The target is a cyclophilin TM1367-like domain-containing protein from unclassified Candidatus Bathyarchaeota.

Target sequence: MAEPKRIRFKFEGVGSVLVEVKEEWNPKTAKRILDSLPLTGRAMRWGDEVYFDVGLNINEENSRVDMEVGEVAFWPPGSAICLFFGRTPVSISDKPRAYSPVNPFGVVVEGLETLKKVRGGETVTVEKA

Starting antibody Fv, numbered sequentially along each chain: VH: QVQLQESGPGLVKPSETLSLTCTVSGFNINLYPWHWVRQAPGKGLEWLGVIFHGGLTVYNTPFTSRLTISVDTSKNQFSLKLSSVTAADTAVYYCARSLWRYLDHWGQGTLVTVSS VL: EIVLTQSPDFQSVTPKEKVTITCRASQSIRLNLHWYQQKPDQSPKLLIKHAFMLNSGIPSRFSGSGSGTDFTLTINSLEAEDAATYYCQQSDDVRFTFGQGTKLEIK

Co-folded model of the target and the binder:
Amino acid sequence: MAEPKRIRFKFEGVGSVLVEVKEEWNPKTAKRILDSLPLTGRAMRWGDEVYFDVGLNINEENSRVDMEVGEVAFWPPGSAICLFFGRTPVSISDKPRAYSPVNPFGVVVEGLETLKKVRGGETVTVEKA
Amino acid sequence: QVQLQESGPGLVKPSETLSLTCTVSGFNINLYPWHWVRQAPGKGLEWLGVIFHGGLTVYNTPFTSRLTISVDTSKNQFSLKLSSVTAADTAVYYCARSLWRYLDHWGQGTLVTVSS
Amino acid sequence: EIVLTQSPDFQSVTPKEKVTITCRASQSIRLNLHWYQQKPDQSPKLLIKHAFMLNSGIPSRFSGSGSGTDFTLTINSLEAEDAATYYCQQSDDVRFTFGQGTKLEIK
């Protein structure tokens, strides 16, 4: 078995987040994102979700709206990567909920507290770790 | 190319139910949240409600007892029913799609007049 | 309910002048504010998303700024075609709200 791949999100002026890729969850999504690194975007905050447009056209795959804290997903309608760390405005419990179906492809392994400090507007870069 | 088109009666009698349909072309209706917004003559925009993936609805508070939004996936349509209408419900009604929590596509609007 | 208050309600403006419109939220909405332009007898049109991001196809004379509770839409050199009503909208809550609108007319 190959070692799990890791990617790093650097939020300018805030810190870094390390993510373990879960290729088996959405293999086409994970491959497309990994093959497109490095990526850059402008972070937005919505409840306990941070997201940014990466300009990739990836179709819906094994998608869902109900997320767990620390999950990282691709949102096809907005071509965005989303990092979930708590309640969003559409949550029906203390767990994160996406605005519409997303393709999960990773989990945060370090820097969950860093995400709580992202206010919106920060430059974010994504690279192989 | 995404297009949204409202349809339904332009005149509704007081106390009856206002019923509108939005036909969506160019996109699968199941992939996005869908909204109704209205605008009374000479007034501002008023958000009415949204239907999410899986049929979850959220309505603007004053309308929770009168408003129903539903989706028909086989026809790629979603609809609005507003019961017990009065002259205050006279407005242009818009359907819209949200992307990233903003409304990026709007229908052309349809005027509904509530009058005897 | 998150209330958005726009200022001014109405402004008569001269072409090529700089115009600013403000939107104040009753609580912090972070950057979850969007601006729309509505011309007479037309549907609203998205101008600016997330306070500062210009929507595709929108002229660069439009810009947005602000965060938290205080937001500004700026038209740096007004064109005659910019005569319209402008609305802010928040998405920080699941229930959207709009400002009351700002009508711009050309002198």

All structures and effects on binding are computed, not measured.

The first trial makes the replacement heavy L99G in CDR-H3, where the leucine rests against target W75 and P77. Computed binding goes up, and this variant becomes the parent, the design on which further replacements are made. The glycine only grazes target W75 and Y99, and heavy W100 loses its hydrogen bond to the backbone of target G78. These losses do not explain the gain; glycine may let the loop adopt a less strained shape.

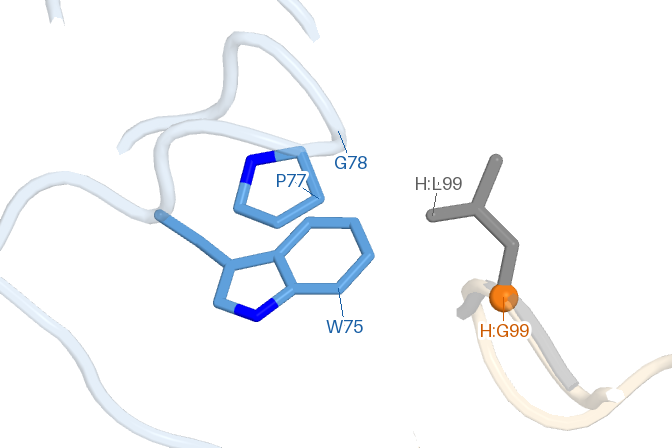
Heavy L99G near target W75, P77 and G78, with the old side chain in gray, the new residue in orange and target residues in blue. The close-ups each come from a single predicted structure, whose polar contacts are dashed; the text follows the consensus of the predictions, so the two can differ.

Light L31V alters a CDR-L1 leucine that lies against target M44 and G120. The replacement is predicted to be severely damaging and is dropped. Valine touches the same residues, while contact with target M44 passes from light F52 to light M53. The shorter, beta-branched side chain may shift how the light chain sits, though the contacts hardly account for so large an effect.

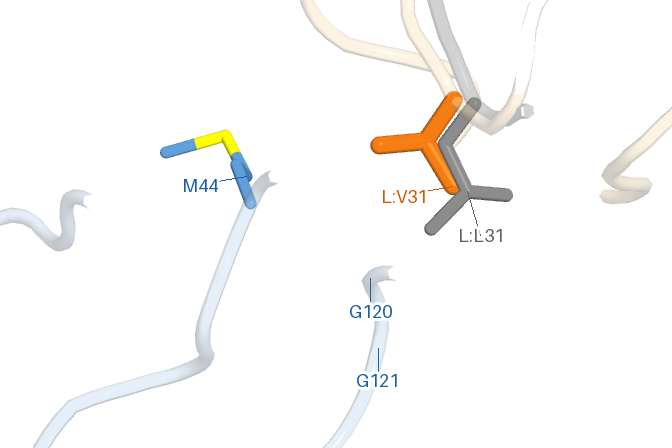
Light L31V beside target M44, G120 and G121.

In CDR-L2, light F52H replaces a phenylalanine that leans on target R42 and M44. Computed binding goes down sharply, so the parent stands. Histidine finds no lasting contact with the target, and light L31 comes away from target G120. The smaller, more polar ring is probably a poor partner for methionine and the aliphatic stem of arginine.

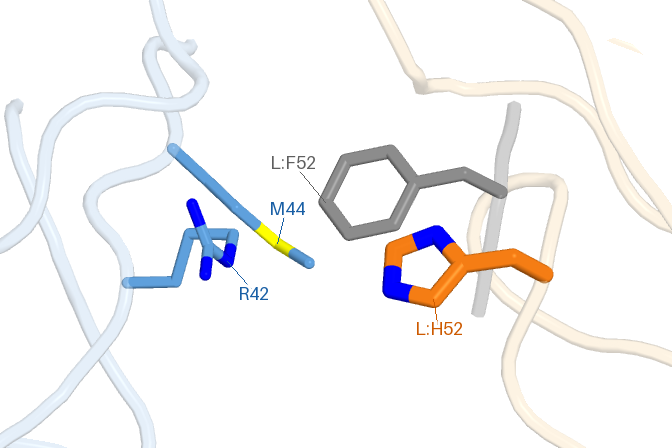
Light F52H with target R42 and M44.

Heavy L56S changes a CDR-H2 leucine that only brushes target I92 and R97. It is predicted to be neutral and is not carried forward. Serine stays in faint contact with target R97, and heavy H53 loses its packing against target V65. The leucine seems too peripheral for its hydrophobic bulk to matter much.

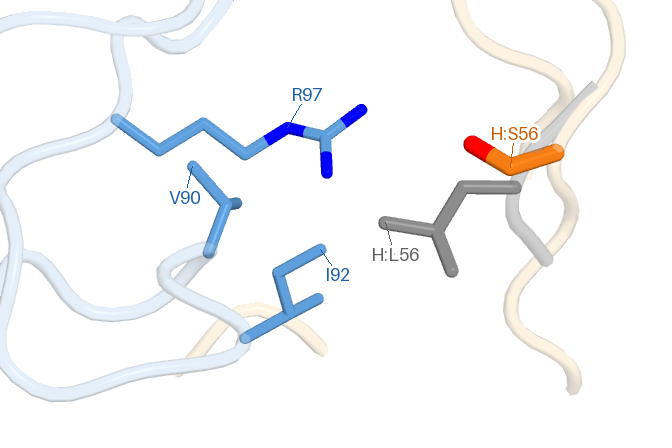
Heavy L56S near target V90, I92 and R97.

The next trial, light R30N, removes a CDR-L1 arginine that lies against target R45, placing like charges close together. This is predicted to diminish binding, and the arginine stays. Asparagine makes no stable contact with the target, although light M53 gains packing on target M44. Arginines can stack despite their charge, and the lost contact may be worth more than the relief from repulsion.

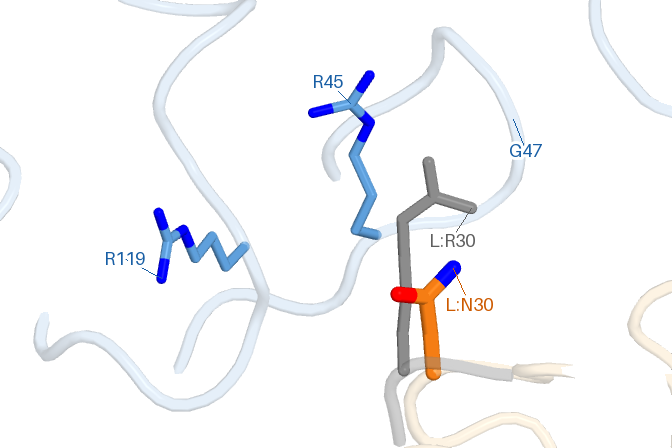
Light R30N alongside target R45, G47 and R119.

Heavy F52L exchanges the CDR-H2 phenylalanine that sits against target V90 and Y99. The replacement is predicted to be beneficial and joins heavy L99G in the parent. Leucine keeps both partners, and neighboring heavy H53 gains a backbone hydrogen bond with target R97. A smaller hydrophobic side chain plausibly lets the loop settle closer while covering the same patch.

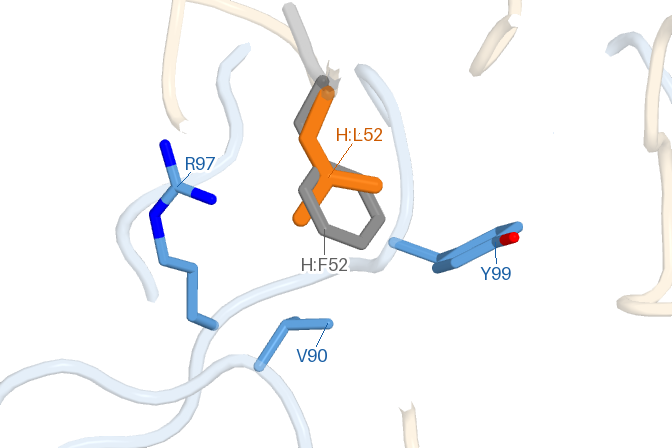
Heavy F52L with target V90, R97 and Y99.

Back in CDR-H3, heavy W100D replaces a tryptophan spread across target Y51, W75, G78 and A80. It is predicted to boost binding, and the parent takes it on. Aspartate still touches target Y51 and W75 and forms a hydrogen bond to that tyrosine, which loses its bond to light H50. A carboxylate is a good acceptor for a tyrosine hydroxyl, and that pairing may suit this spot better than broad coverage by an indole.

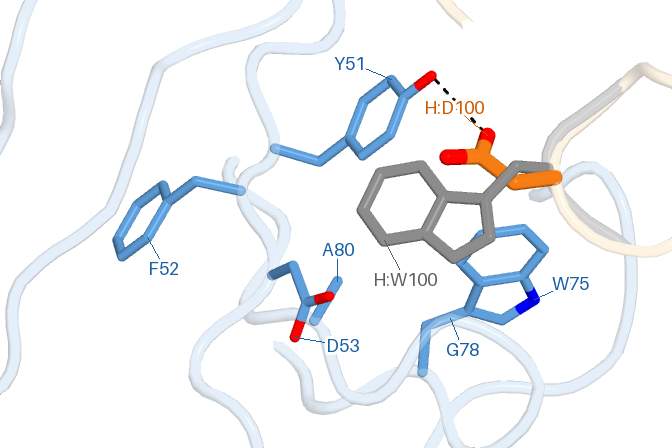
Heavy W100D among target Y51, D53, W75, G78 and A80.

Light N32M changes the CDR-L1 asparagine that hydrogen-bonds to the backbone of target R45. Computed binding holds about level, and the parent is unchanged. Methionine gives up that bond but packs against target W46 and Y51, while light H50 regains its hydrogen bond to target Y51. The gains and the loss appear to cancel.

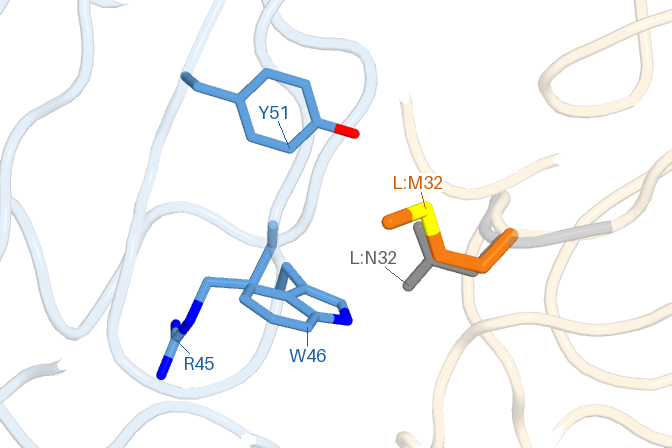
Light N32M next to target R45, W46 and Y51.

In CDR-L3, light F96M replaces a phenylalanine in marginal contact with target Y99. The change is predicted to be tolerated, with no benefit, and is set aside. Methionine reaches the tyrosine just as faintly, which suggests that neither side chain contributes much there.

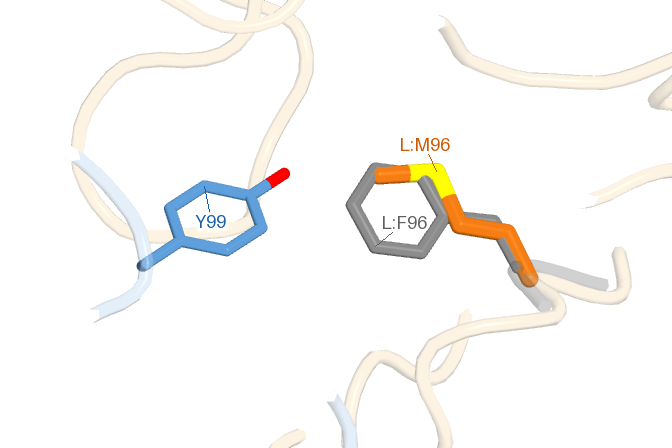
Light F96M and target Y99.

Heavy L52I revisits the CDR-H2 leucine that now covers target V90 and Y99. Computed binding goes down, and leucine is retained. Isoleucine holds on to target Y99 but no longer packs against V90. Since the two side chains are isomers, the difference presumably arises from shape and not from size.

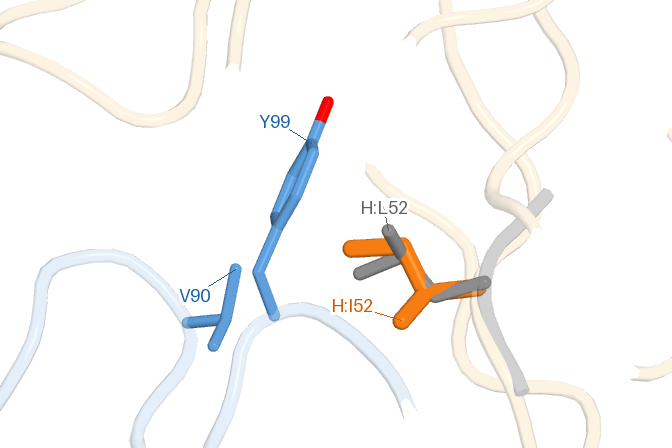
Heavy L52I beside target V90 and Y99.

Heavy L52V shortens the same leucine, again starting from its contacts with target V90 and Y99. The predicted effect is neutral, leaving the parent as it is. Valine only skims target R97 and Y99. Like isoleucine, it is beta-branched and loses the V90 contact, so neither feature alone accounts for the isoleucine result. The contacts do not explain the order of these variants.

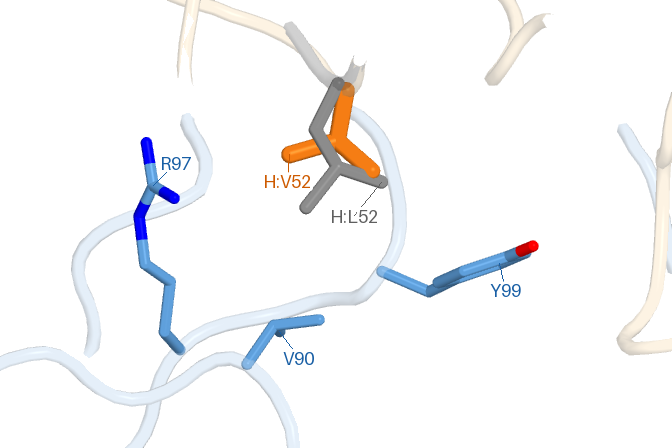
Heavy L52V near target V90, R97 and Y99.

Light V94I enlarges a CDR-L3 valine nestled against target P89 and V90. Computed binding hardly moves, and valine stays. Isoleucine preserves those contacts and also reaches target Y99. The site apparently has room for the extra carbon but little to gain from it.

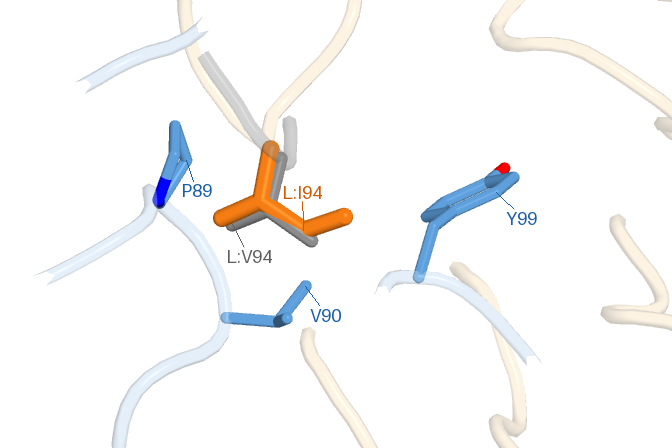
Light V94I with target P89, V90 and Y99.

Heavy R101P replaces the CDR-H3 arginine that lies among target W46, Y51 and Y99 and forms a salt bridge with target E49. It is predicted to be tolerated, about level with the parent, and is not kept. Proline still contacts target W46 and Y99 but gives up Y51 and the salt bridge. The charge pair may bring little net benefit once the cost of shedding water is paid, or a stiffer loop may offset its loss.

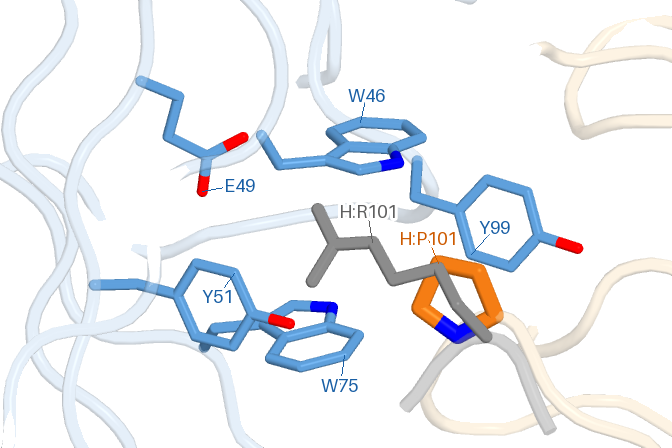
Heavy R101P among target W46, E49, Y51, W75 and Y99.

Light D93M swaps a CDR-L3 aspartate that just reaches target P89. The replacement is predicted to be neutral, and the parent keeps aspartate. Methionine makes an equally glancing contact, so charge and hydrophobicity seem to count for little at this edge.

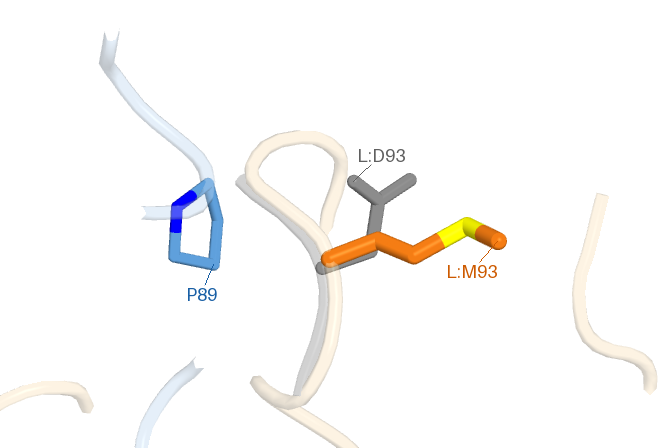
Light D93M next to target P89.

Heavy R101W returns to the arginine that pairs with target E49 and touches target W46, Y51 and Y99. This is predicted to be strongly deleterious and is discarded. Tryptophan packs against those aromatic residues and target W75, and hydrogen-bonds to target Y51. However, the salt bridge is gone, and heavy D100 loses both its hydrogen bond and its packing with that tyrosine. Because proline also lacks the salt bridge and is tolerated, displacement of heavy D100 by the bulky indole is the likelier cause.

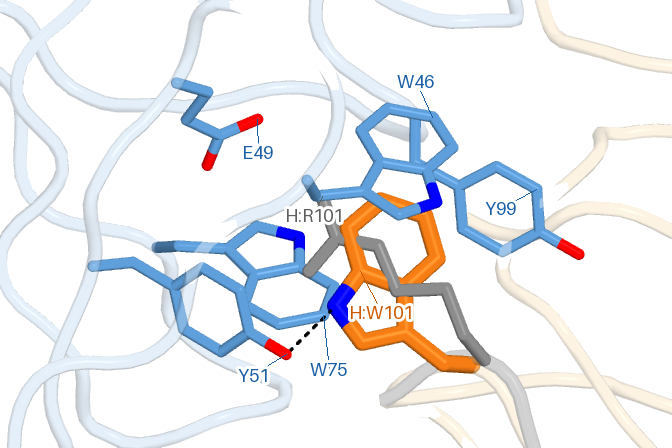
Heavy R101W with target W46, E49, Y51, W75 and Y99.

Heavy R101Y puts tyrosine in place of the same arginine, with its salt bridge and aromatic neighbors. Computed binding is essentially unchanged, and arginine remains. Tyrosine lies against target W46, Y51, W75 and Y99 and hydrogen-bonds to target E49. Light H50 takes over packing on target Y51 from heavy D100, but the aspartate keeps its hydrogen bond. This supports the inference that heavy position 101 can vary as long as that bond survives.

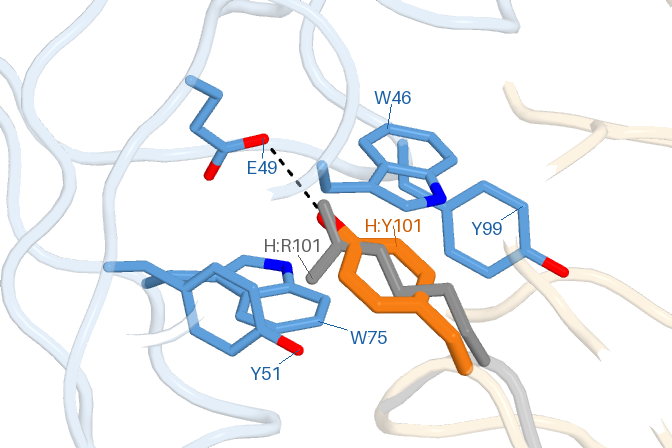
Heavy R101Y amid target W46, E49, Y51, W75 and Y99.

Light M53Y changes a CDR-L2 methionine in loose contact with target M44. It is predicted to be neutral and is not adopted. Tyrosine grazes target R42 instead, and light F52 loses its packing on that arginine while keeping target M44. This hints that M44 is the more important partner for the phenylalanine.

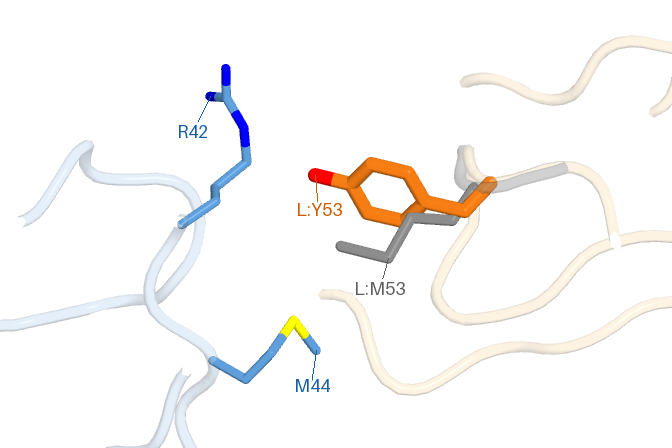
Light M53Y near target R42 and M44.

The best design of the series carries heavy F52L/L99G/W100D with an unchanged light chain. Its computed binding is far better than that of the start, and its interface is modelled with confidence.

Final sequences: VH: QVQLQESGPGLVKPSETLSLTCTVSGFNINLYPWHWVRQAPGKGLEWLGVILHGGLTVYNTPFTSRLTISVDTSKNQFSLKLSSVTAADTAVYYCARSGDRYLDHWGQGTLVTVSS VL: EIVLTQSPDFQSVTPKEKVTITCRASQSIRLNLHWYQQKPDQSPKLLIKHAFMLNSGIPSRFSGSGSGTDFTLTINSLEAEDAATYYCQQSDDVRFTFGQGTKLEIK

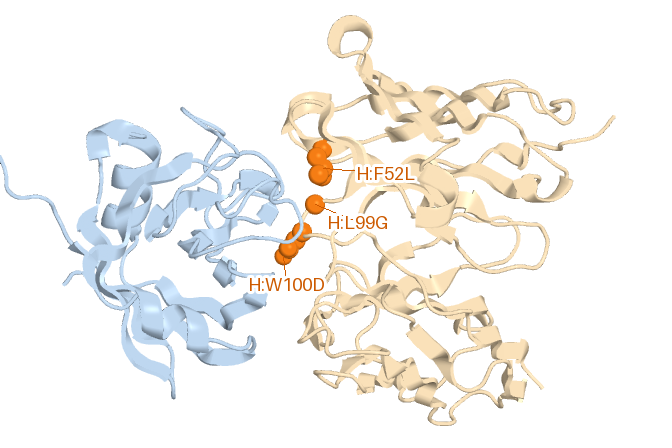
The whole final complex, with the target in pale blue, the binder in pale orange and the side chains that differ from the start as orange spheres.

The predictions favor a binder that surrounds target Y99 and offers target Y51 a compact hydrogen-bond acceptor. Heavy P33, H35 and S98 engage target Y99, the latter two through hydrogen bonds, though none is varied here. Beside them, leucine is favored at heavy 52 over phenylalanine or isoleucine, with valine about equal. In CDR-H3, glycine is preferred to leucine at heavy 99, and aspartate to tryptophan at heavy 100. Heavy 101 accepts arginine, proline or tyrosine against target W46 and Y99.

On the light chain, the predictions favor hydrophobic cover for target M44 from L31 and F52, along with R30 against target R45 despite the like charges. Light 32 accepts asparagine or methionine, and light 94 valine or isoleucine. The peripheral positions, heavy 56 and light 53, 93 and 96, are indifferent to the one replacement tried at each. The replacements to avoid for predicted binding are above all light L31V, light F52H and heavy R101W, followed by light R30N and heavy L52I. Added contact alone is a poor guide on this target, particularly when it separates heavy D100 from target Y51.